A tryptophan, with its broad aromatic ring, lay on a strand of the binding site, near a pair of helices bearing both greasy and acidic side chains. The target was a lasso peptide biosynthesis PqqD family chaperone from Nocardia, or possibly one domain of it, and the binder was a nanobody.

Target sequence: MDTTTPRPGLSFVRTEYGGVVLDLKQGEYWRLNPVGAEVFASLLAGDAADPVAAVLDRFDVDAVTAQRDVAELVSHLRAVGLVPS

Starting nanobody: DVQLVESGGGLVQPGGSLRLSCAASGFTFSSFNMGWFRQAPGKEREFIGAISSSGGSIYYAVSEKGRFTISRDNSKNTLYLQMNSLRPEDTAVYYCAAYGGRKLVKPISTPEEYWGQGTLVTVSS

In silico complex, binder last:
Amino acid sequence: MDTTTPRPGLSFVRTEYGGVVLDLKQGEYWRLNPVGAEVFASLLAGDAADPVAAVLDRFDVDAVTAQRDVAELVSHLRAVGLVPS
Amino acid sequence: DVQLVESGGGLVQPGGSLRLSCAASGFTFSSFNMGWFRQAPGKEREFIGAISSSGGSIYYAVSEKGRFTISRDNSKNTLYLQMNSLRPEDTAVYYCAAYGGRKLVKPISTPEEYWGQGTLVTVSS
Repeated sequence: MDTTTPRPGLSFVRTEYGGVVLDLKQGEYWRLNPVGAEVFASLLAGDAADPVAAVLDRFDVDAVTAQRDVAELVSHLRAVGLVPS
Repeated sequence: DVQLVESGGGLVQPGGSLRLSCAASGFTFSSFNMGWFRQAPGKEREFIGAISSSGGSIYYAVSEKGRFTISRDNSKNTLYLQMNSLRPEDTAVYYCAAYGGRKLVKPISTPEEYWGQGTLVTVSS
């Protein structure tokens, strides 16, 4: 069952330069750029249906690019285990 | 040693234009997403825009819509910011940054965020 909600056990901190996700179970961390931080924050808020809208609201970017990049980022988050497959 | 060196800052009149450069060395520039940030006196550093490693995705903060253009030349390891229609509110120190995420199969202790020293842009009569 696919979901875009990040798994439990993660801590998210915004920085001036994007964000950091801490994997408390593994003792690892991940850096996100500003766009990635907005996507991840959207996924955390349970508004998983529209991270693309969050990006388009905060950034000047064409919709096709935003849609492709969000899908790629979510796929990467799944591949590394931050979002359940 | 990783270095990002911004240049091209200076004094410019309102309505003017300025092109900033960020020369990169000490890492594989073509593998990093790059960004521009700025910090005005008394304010926190704010995001201007970002460009993917290939140049295929470019994002700007909504507040900068239409005035700034980010580009990169991977053959010269250089990132650019073209600023047009400058206003006094654009007065700030401008920074370039290299950043990205990492894969989690096993922890890899590799720095993924580098910053330049900044270049001052002053927009004033």

Every complex here was modeled, and every binding outcome was predicted from those models rather than measured. Numbering ran sequentially along each chain, not by an antibody scheme.

Initially, the nanobody's CDR2 loop met target Asp69, its CDR3 loop reached target Trp30 and Arg31, and its framework leaned on target Tyr17, Pro34 and Phe59. Each step made replacements in the template, the best design up to that point, and was compared with it.

## Step 1: L104M/P107S

In CDR3, Leu104 rested against target Trp30 and Val80, while Pro107 had no lasting contact. The variant came out far behind in the prediction and could not be placed reliably. Losing leucine's branched shape or proline's rigidity may have unsettled the loop.

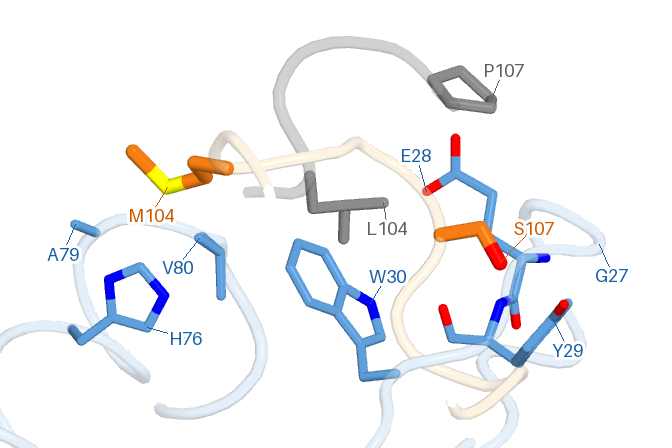
L104M/P107S is overlaid on the earlier pose near target Trp30 and Val80, with old side chains gray, new ones orange and target residues blue. Here and below, any dashes link polar atoms that lie close in one sampled model; some don't hold up in repeat predictions, and the text doesn't count them.

## Step 2: Y99V/G100M

Binder Tyr99 lay against target Asn33 and Pro34; its CDR3 neighbor Gly100 had no consistent partner. Predicted affinity decreased sharply, and no convincing pose emerged. Valine offered less surface than the ring, and methionine allowed less backbone freedom than glycine, so either could have been responsible.

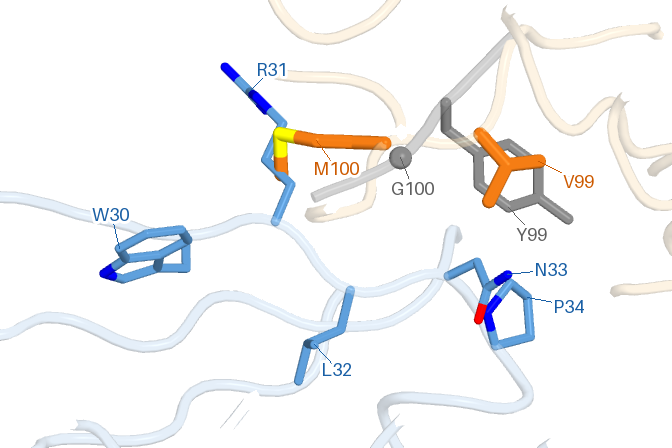
Y99V/G100M is overlaid on the earlier pose beside target Asn33 and Pro34.

## Step 3: S57N/P107Q

Ser57 in CDR2 hydrogen-bonded to target Asp69, whereas binder Pro107 lacked a stable contact. This pair underperformed badly in silico, leaving the binding mode uncertain. Asparagine might have fitted serine's short bond poorly, though the proline loss shared with step 1 was also suspect.

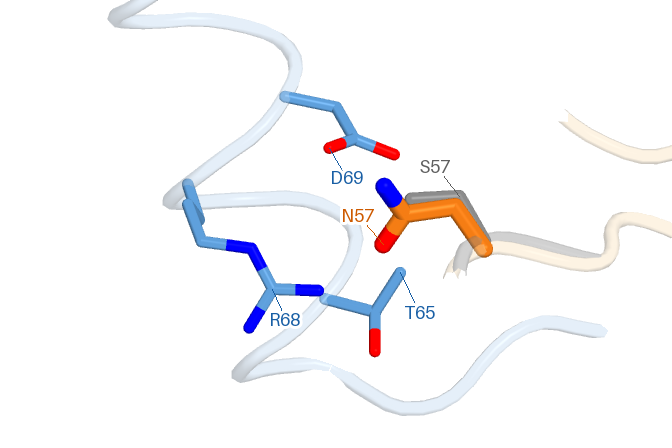
S57N is superimposed on the earlier pose near target Thr65, Arg68 and Asp69.

## Step 4: K103F/V105L

Within CDR3, Lys103 only grazed target Trp30 and His76, and Val105 held no steady contact. The replacements were predicted to boost binding greatly, and the variant became the template.

Leu105 nestled against target Trp30, Leu32 and Leu73, while the backbone of Phe103 hydrogen-bonded to target Asn33. Between them, Leu104 now sat against the target's helices. Burying a longer hydrophobic side chain at 105 plausibly helped, but neither replacement was tested alone.

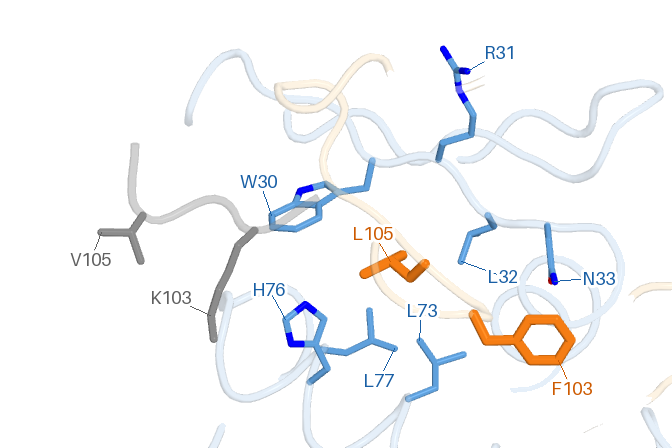
K103F/V105L appears near target Trp30, Leu32, Asn33 and Leu73, with the old binder overlaid on the new pose.

## Step 5: Y59F/F103D

Tyr59 in CDR2 touched target Val35, Val55, Phe59, Val61 and Thr65 and hydrogen-bonded to Asp69; binder Phe103 had its backbone bond to target Asn33. Predicted affinity decreased steeply, with no dependable pose. Phenylalanine lacked the bonding hydroxyl, and aspartate brought negative charge toward an acidic surface, both plausible penalties.

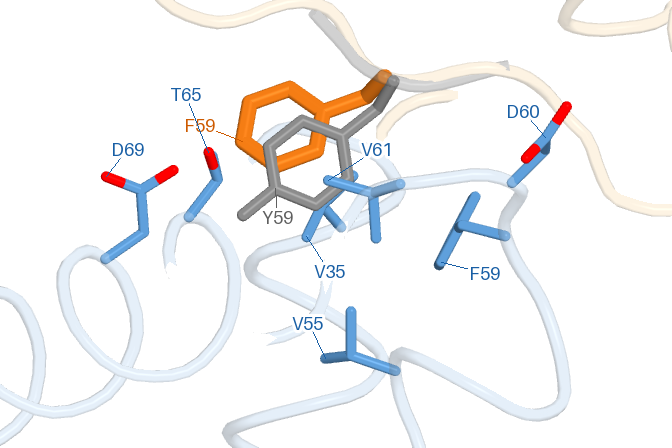
Y59F is overlaid on the earlier pose among target Val35, Val55, Val61 and Asp69.

## Step 6: L104G/P111G

Binder Leu104 contacted target Val35, Gly36, Asp69 and Leu73 and shared a backbone hydrogen bond with Asn33. Pro111, later in CDR3, had no regular partner. Predicted affinity was essentially unchanged, so the template stayed.

Both glycines merely brushed the target, but binder Arg102 gained a salt bridge to target Asp69, and framework Phe37 and Phe47 gained packing. These additions may have offset the lost leucine contacts.

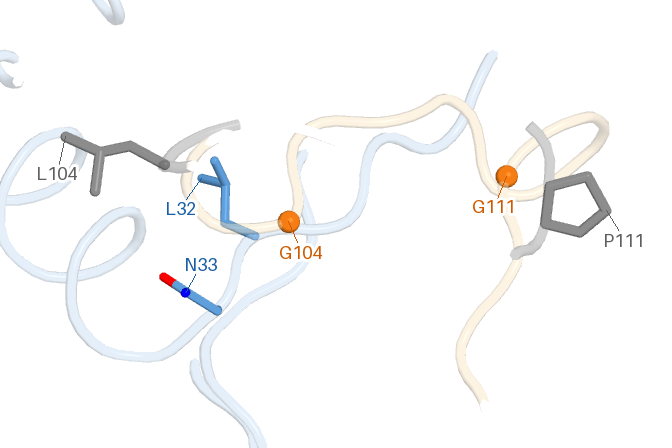
L104G/P111G appears near target Leu32 and Asn33, with the old binder overlaid on the new pose.

## Step 7: R102S/L104Y

Binder Arg102 leaned on and hydrogen-bonded to target His76, while binder Leu104 occupied the patch around target Val35 and Leu73. The variant came out behind in the prediction. Tyr104 kept leucine's contacts and added a hydrogen bond to target Asp69, but Ser102 scarcely reached the histidine. The added bond perhaps failed to repay the loss of arginine.

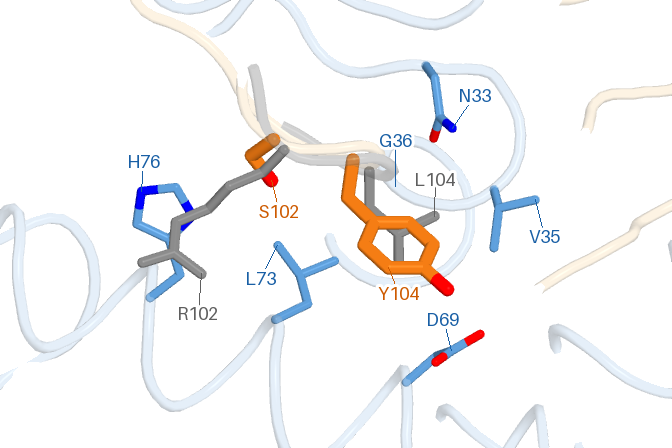
R102S/L104Y is shown with target Val35, Asp69, Leu73 and His76.

## Step 8: S57Q/Y59V

Binder Ser57 hydrogen-bonded to target Arg68 and Asp69, and binder Tyr59 linked that aspartate to the target's valine cluster. Replacing both was predicted to diminish binding severely. No trustworthy pose remained, possibly because valine had neither tyrosine's reach nor its hydroxyl, while glutamine was too long to mimic serine.

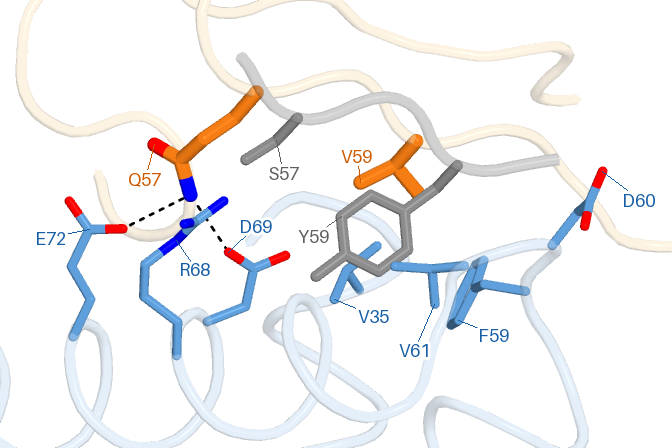
S57Q/Y59V is shown with target Val35, Val61, Arg68 and Asp69.

## Step 9: L104G/K106G

Binder Leu104 still covered target Val35, Gly36, Asp69 and Leu73. Lys106 in CDR3 lay along target Arg31, their backbones hydrogen-bonded. The double glycine variant outperformed the template in silico and took its place.

Gly104 made only glancing contact, but binder Phe103 took over leucine's patch and its backbone bond with target Asn33. Gly106 kept the bond to target Arg31, and binder Arg102 formed a salt bridge with target Asp69. Flexibility may have let the loop settle, and removing a lysine beside an arginine may have eased repulsion. Since L104G also appeared in the neutral step 6, its accompanying replacement evidently mattered.

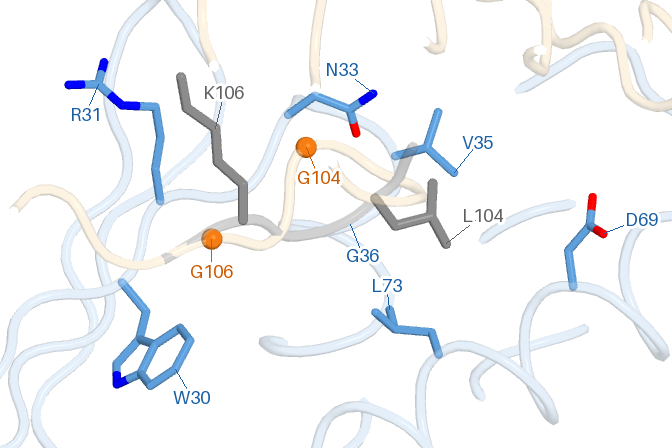
L104G/K106G is shown with target Arg31, Asn33, Val35 and Leu73.

## Step 10: Y59L/G106T

Binder Tyr59 retained its packing on the target's valines and its bond to Asp69; binder Gly106 paired with the backbone of target Arg31. The prediction put this variant far behind, without a credible pose. Leucine could not supply the hydroxyl, and branched threonine might have constrained CDR3.

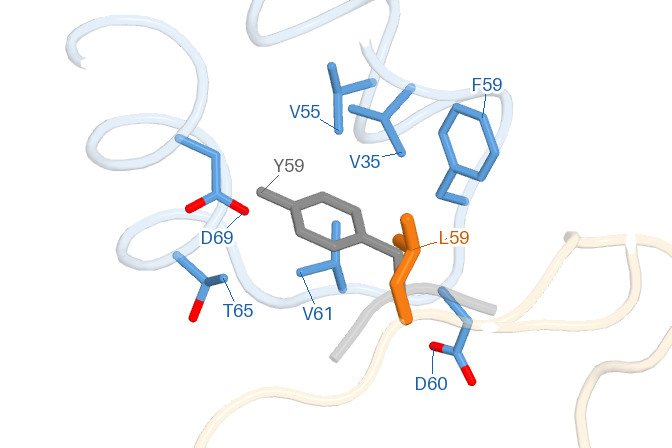
Y59L is shown among target Val35, Val55, Val61 and Asp69.

## Step 11: I58N/F103S

Ile58 in CDR2 skimmed target Asp60 and Val61, while binder Phe103 filled the patch between target Val35 and Leu73. A large decrease in predicted affinity followed. Asn58 remained peripheral, but Ser103 only grazed target Glu72 and His76, and binder Arg102 lost its bridge to target Asp69. The missing ring seemed the likelier cause.

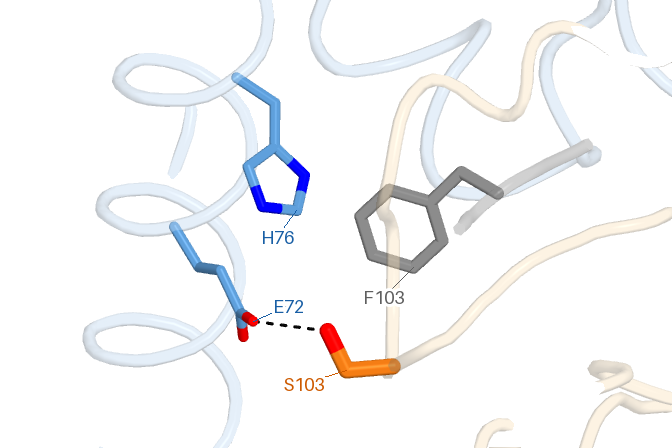
F103S appears near target Glu72 and His76, with the old binder overlaid on the new pose.

## Step 12: F103I/L105F

Binder Phe103 covered target Val35 and Gly36, and binder Leu105 sat among target Trp30, Leu32, Leu73, His76 and Leu77. The variant underperformed in silico. Ile103 hardly met target Asp69, and Phe105 retained only target Leu73. Both replacements were hydrophobic, suggesting that shape mattered as well as greasiness.

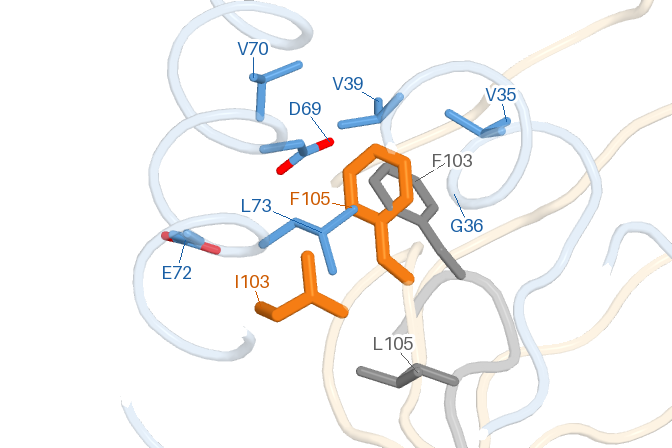
F103I/L105F appears near target Val35, Asp69 and Leu73, with the old binder superimposed on the new pose.

## Step 13: G104S/G106V

Binder Gly104 lightly touched target Arg31, Leu32 and Asn33, and binder Gly106 bonded to the Arg31 backbone. Adding side chains here was predicted to diminish binding. Ser104 acquired the backbone bond with target Asn33 while Phe103 lost it, and Val106 packed against target Arg31. Binder Arg102 also lost its bridge to target Asp69, so local gains apparently cost a better loop arrangement.

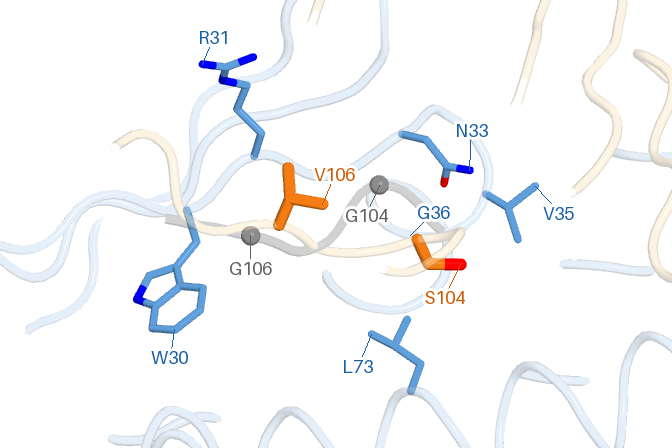
G104S/G106V is shown with target Arg31, Asn33 and Leu73.

## Step 14: Y59R/Y99R

Binder Tyr59 sat in the target's valine cluster, and binder Tyr99 rested on target Asn33. Predicted affinity decreased greatly, and the complex had no well-defined pose. Flexible, charged arginines were probably poor substitutes for packed rings, particularly among valines.

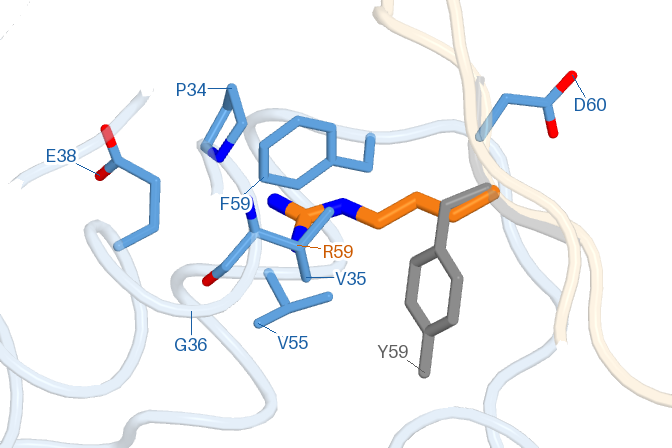
Y59R is overlaid on the earlier pose near target Val35, Val55 and Phe59.

## Step 15: S57T/P107L

Binder Ser57 bonded to target Asp69, and in this template binder Pro107 lay against target Glu28 and Trp30. The variant underperformed by a wide margin in silico.

The pose shifted: Thr57 lost the hydrogen bond, and Leu107 reached target Trp30, Leu32, His76 and Leu77. That was the hollow used by binder Leu105, so a competing leucine may have pulled CDR3 out of register.

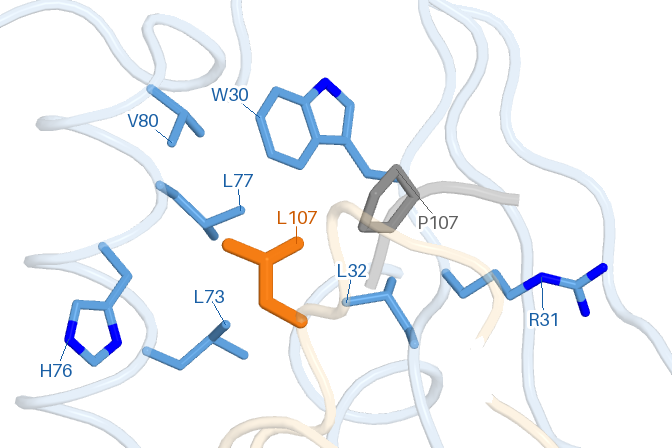
P107L appears near target Trp30, Leu32, His76 and Leu77, with the old binder overlaid on the new pose.

## Step 16: F103P/S109T

Besides packing against the helices, binder Phe103 shared a backbone bond with target Asn33; Ser109 in CDR3 hydrogen-bonded to target Glu28. This pair came out behind in the prediction. In a shifted pose, Pro103 had no lasting contact and Thr109 met target Trp30 and His76. Proline, lacking both an aromatic ring and a backbone NH, probably could not anchor the loop.

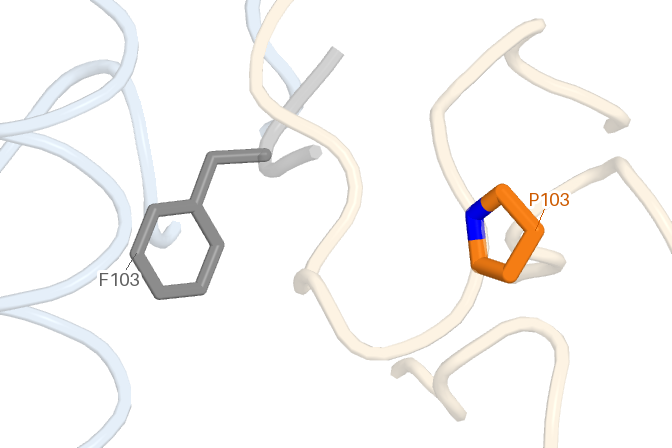
F103P appears with the old binder overlaid on the new pose and no target residue near enough to draw.

## Step 17: I58M/P107Y

Binder Ile58 was at the fringe of target Asp60 and Val61, while binder Pro107 contacted target Glu28 and Trp30. The replacements were predicted to diminish binding substantially. Met58 stayed marginal, Tyr107 only skimmed the target, and binder Phe103 lost its backbone bond with target Asn33. Proline's ring may have been shaping the surrounding loop.

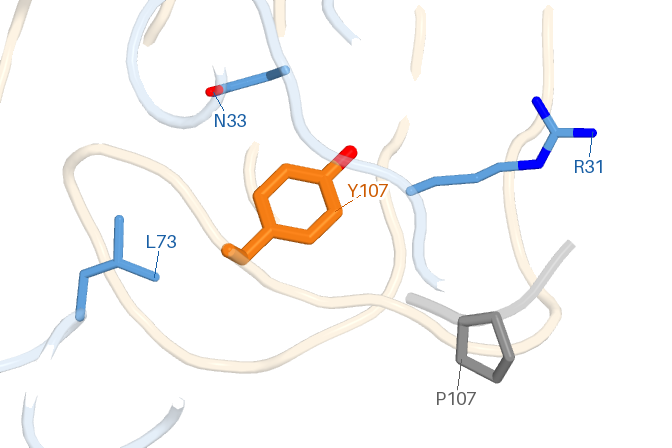
P107Y appears near target Arg31, Asn33 and Leu73, with the old binder superimposed on the new pose.

## Step 18: G104D/L105V

Binder Gly104 brushed target Arg31, and binder Leu105 filled the hollow beside target Trp30. Predicted affinity decreased markedly. Asp104 formed a salt bridge with target Arg31, but Val105 reached only target His76. The new charge pair presumably could not compensate for the lost hydrophobic burial.

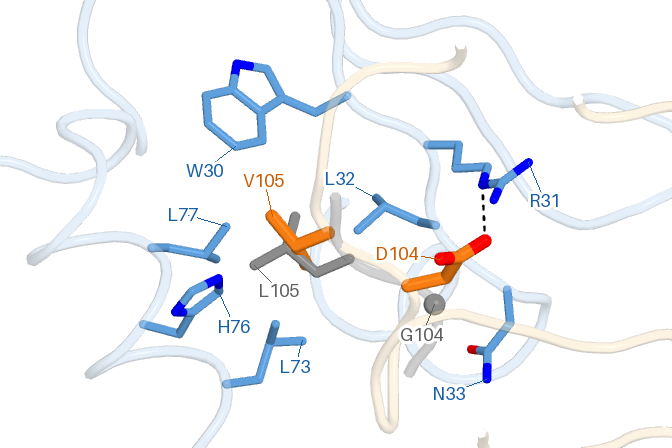
G104D/L105V is shown with target Trp30, Arg31, Leu73 and His76.

## What the predictions favored

The best design was that of step 9, carrying K103F/L104G/V105L/K106G. It came out far ahead of the start in the prediction, with a confidently modeled interface.

Final nanobody: DVQLVESGGGLVQPGGSLRLSCAASGFTFSSFNMGWFRQAPGKEREFIGAISSSGGSIYYAVSEKGRFTISRDNSKNTLYLQMNSLRPEDTAVYYCAAYGGRFGLGPISTPEEYWGQGTLVTVSS

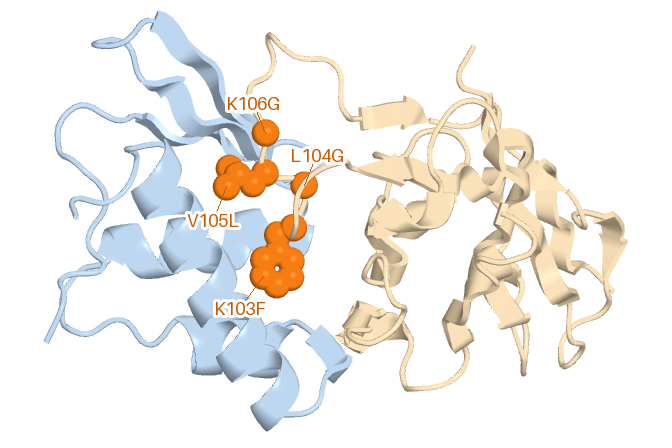
The whole final complex is shown with the target pale blue, the binder pale orange and side chains differing from the start as orange spheres.

Because replacements came in pairs, preferences at single positions remained inferences. The predictions favored two hydrophobic anchors in CDR3: phenylalanine at 103 over target Val35, Gly36 and Leu73, and leucine at 105 beside target Trp30 and Leu32. Glycines at 104 and 106 and proline at 107 appeared to shape a loop whose backbone bonded to target Tyr29, Arg31 and Asn33.

In CDR2, they favored tyrosine at 59 against the target's valines and a small serine at 57, both bonding to target Asp69. Around this core, binder Arg102 paired with target Asp69 and Glu72, binder Glu113 with target Arg31, and binder Tyr99 rested on target Asn33. Framework aromatics, never varied, covered target Tyr17 and Pro34.

The predictions argued against replacing binder Ser57, Tyr59, Tyr99 or Pro107, reshaping either anchor, or adding bulk at the two glycines. They also disfavored variants that gained a hydrogen bond or salt bridge while giving up established packing.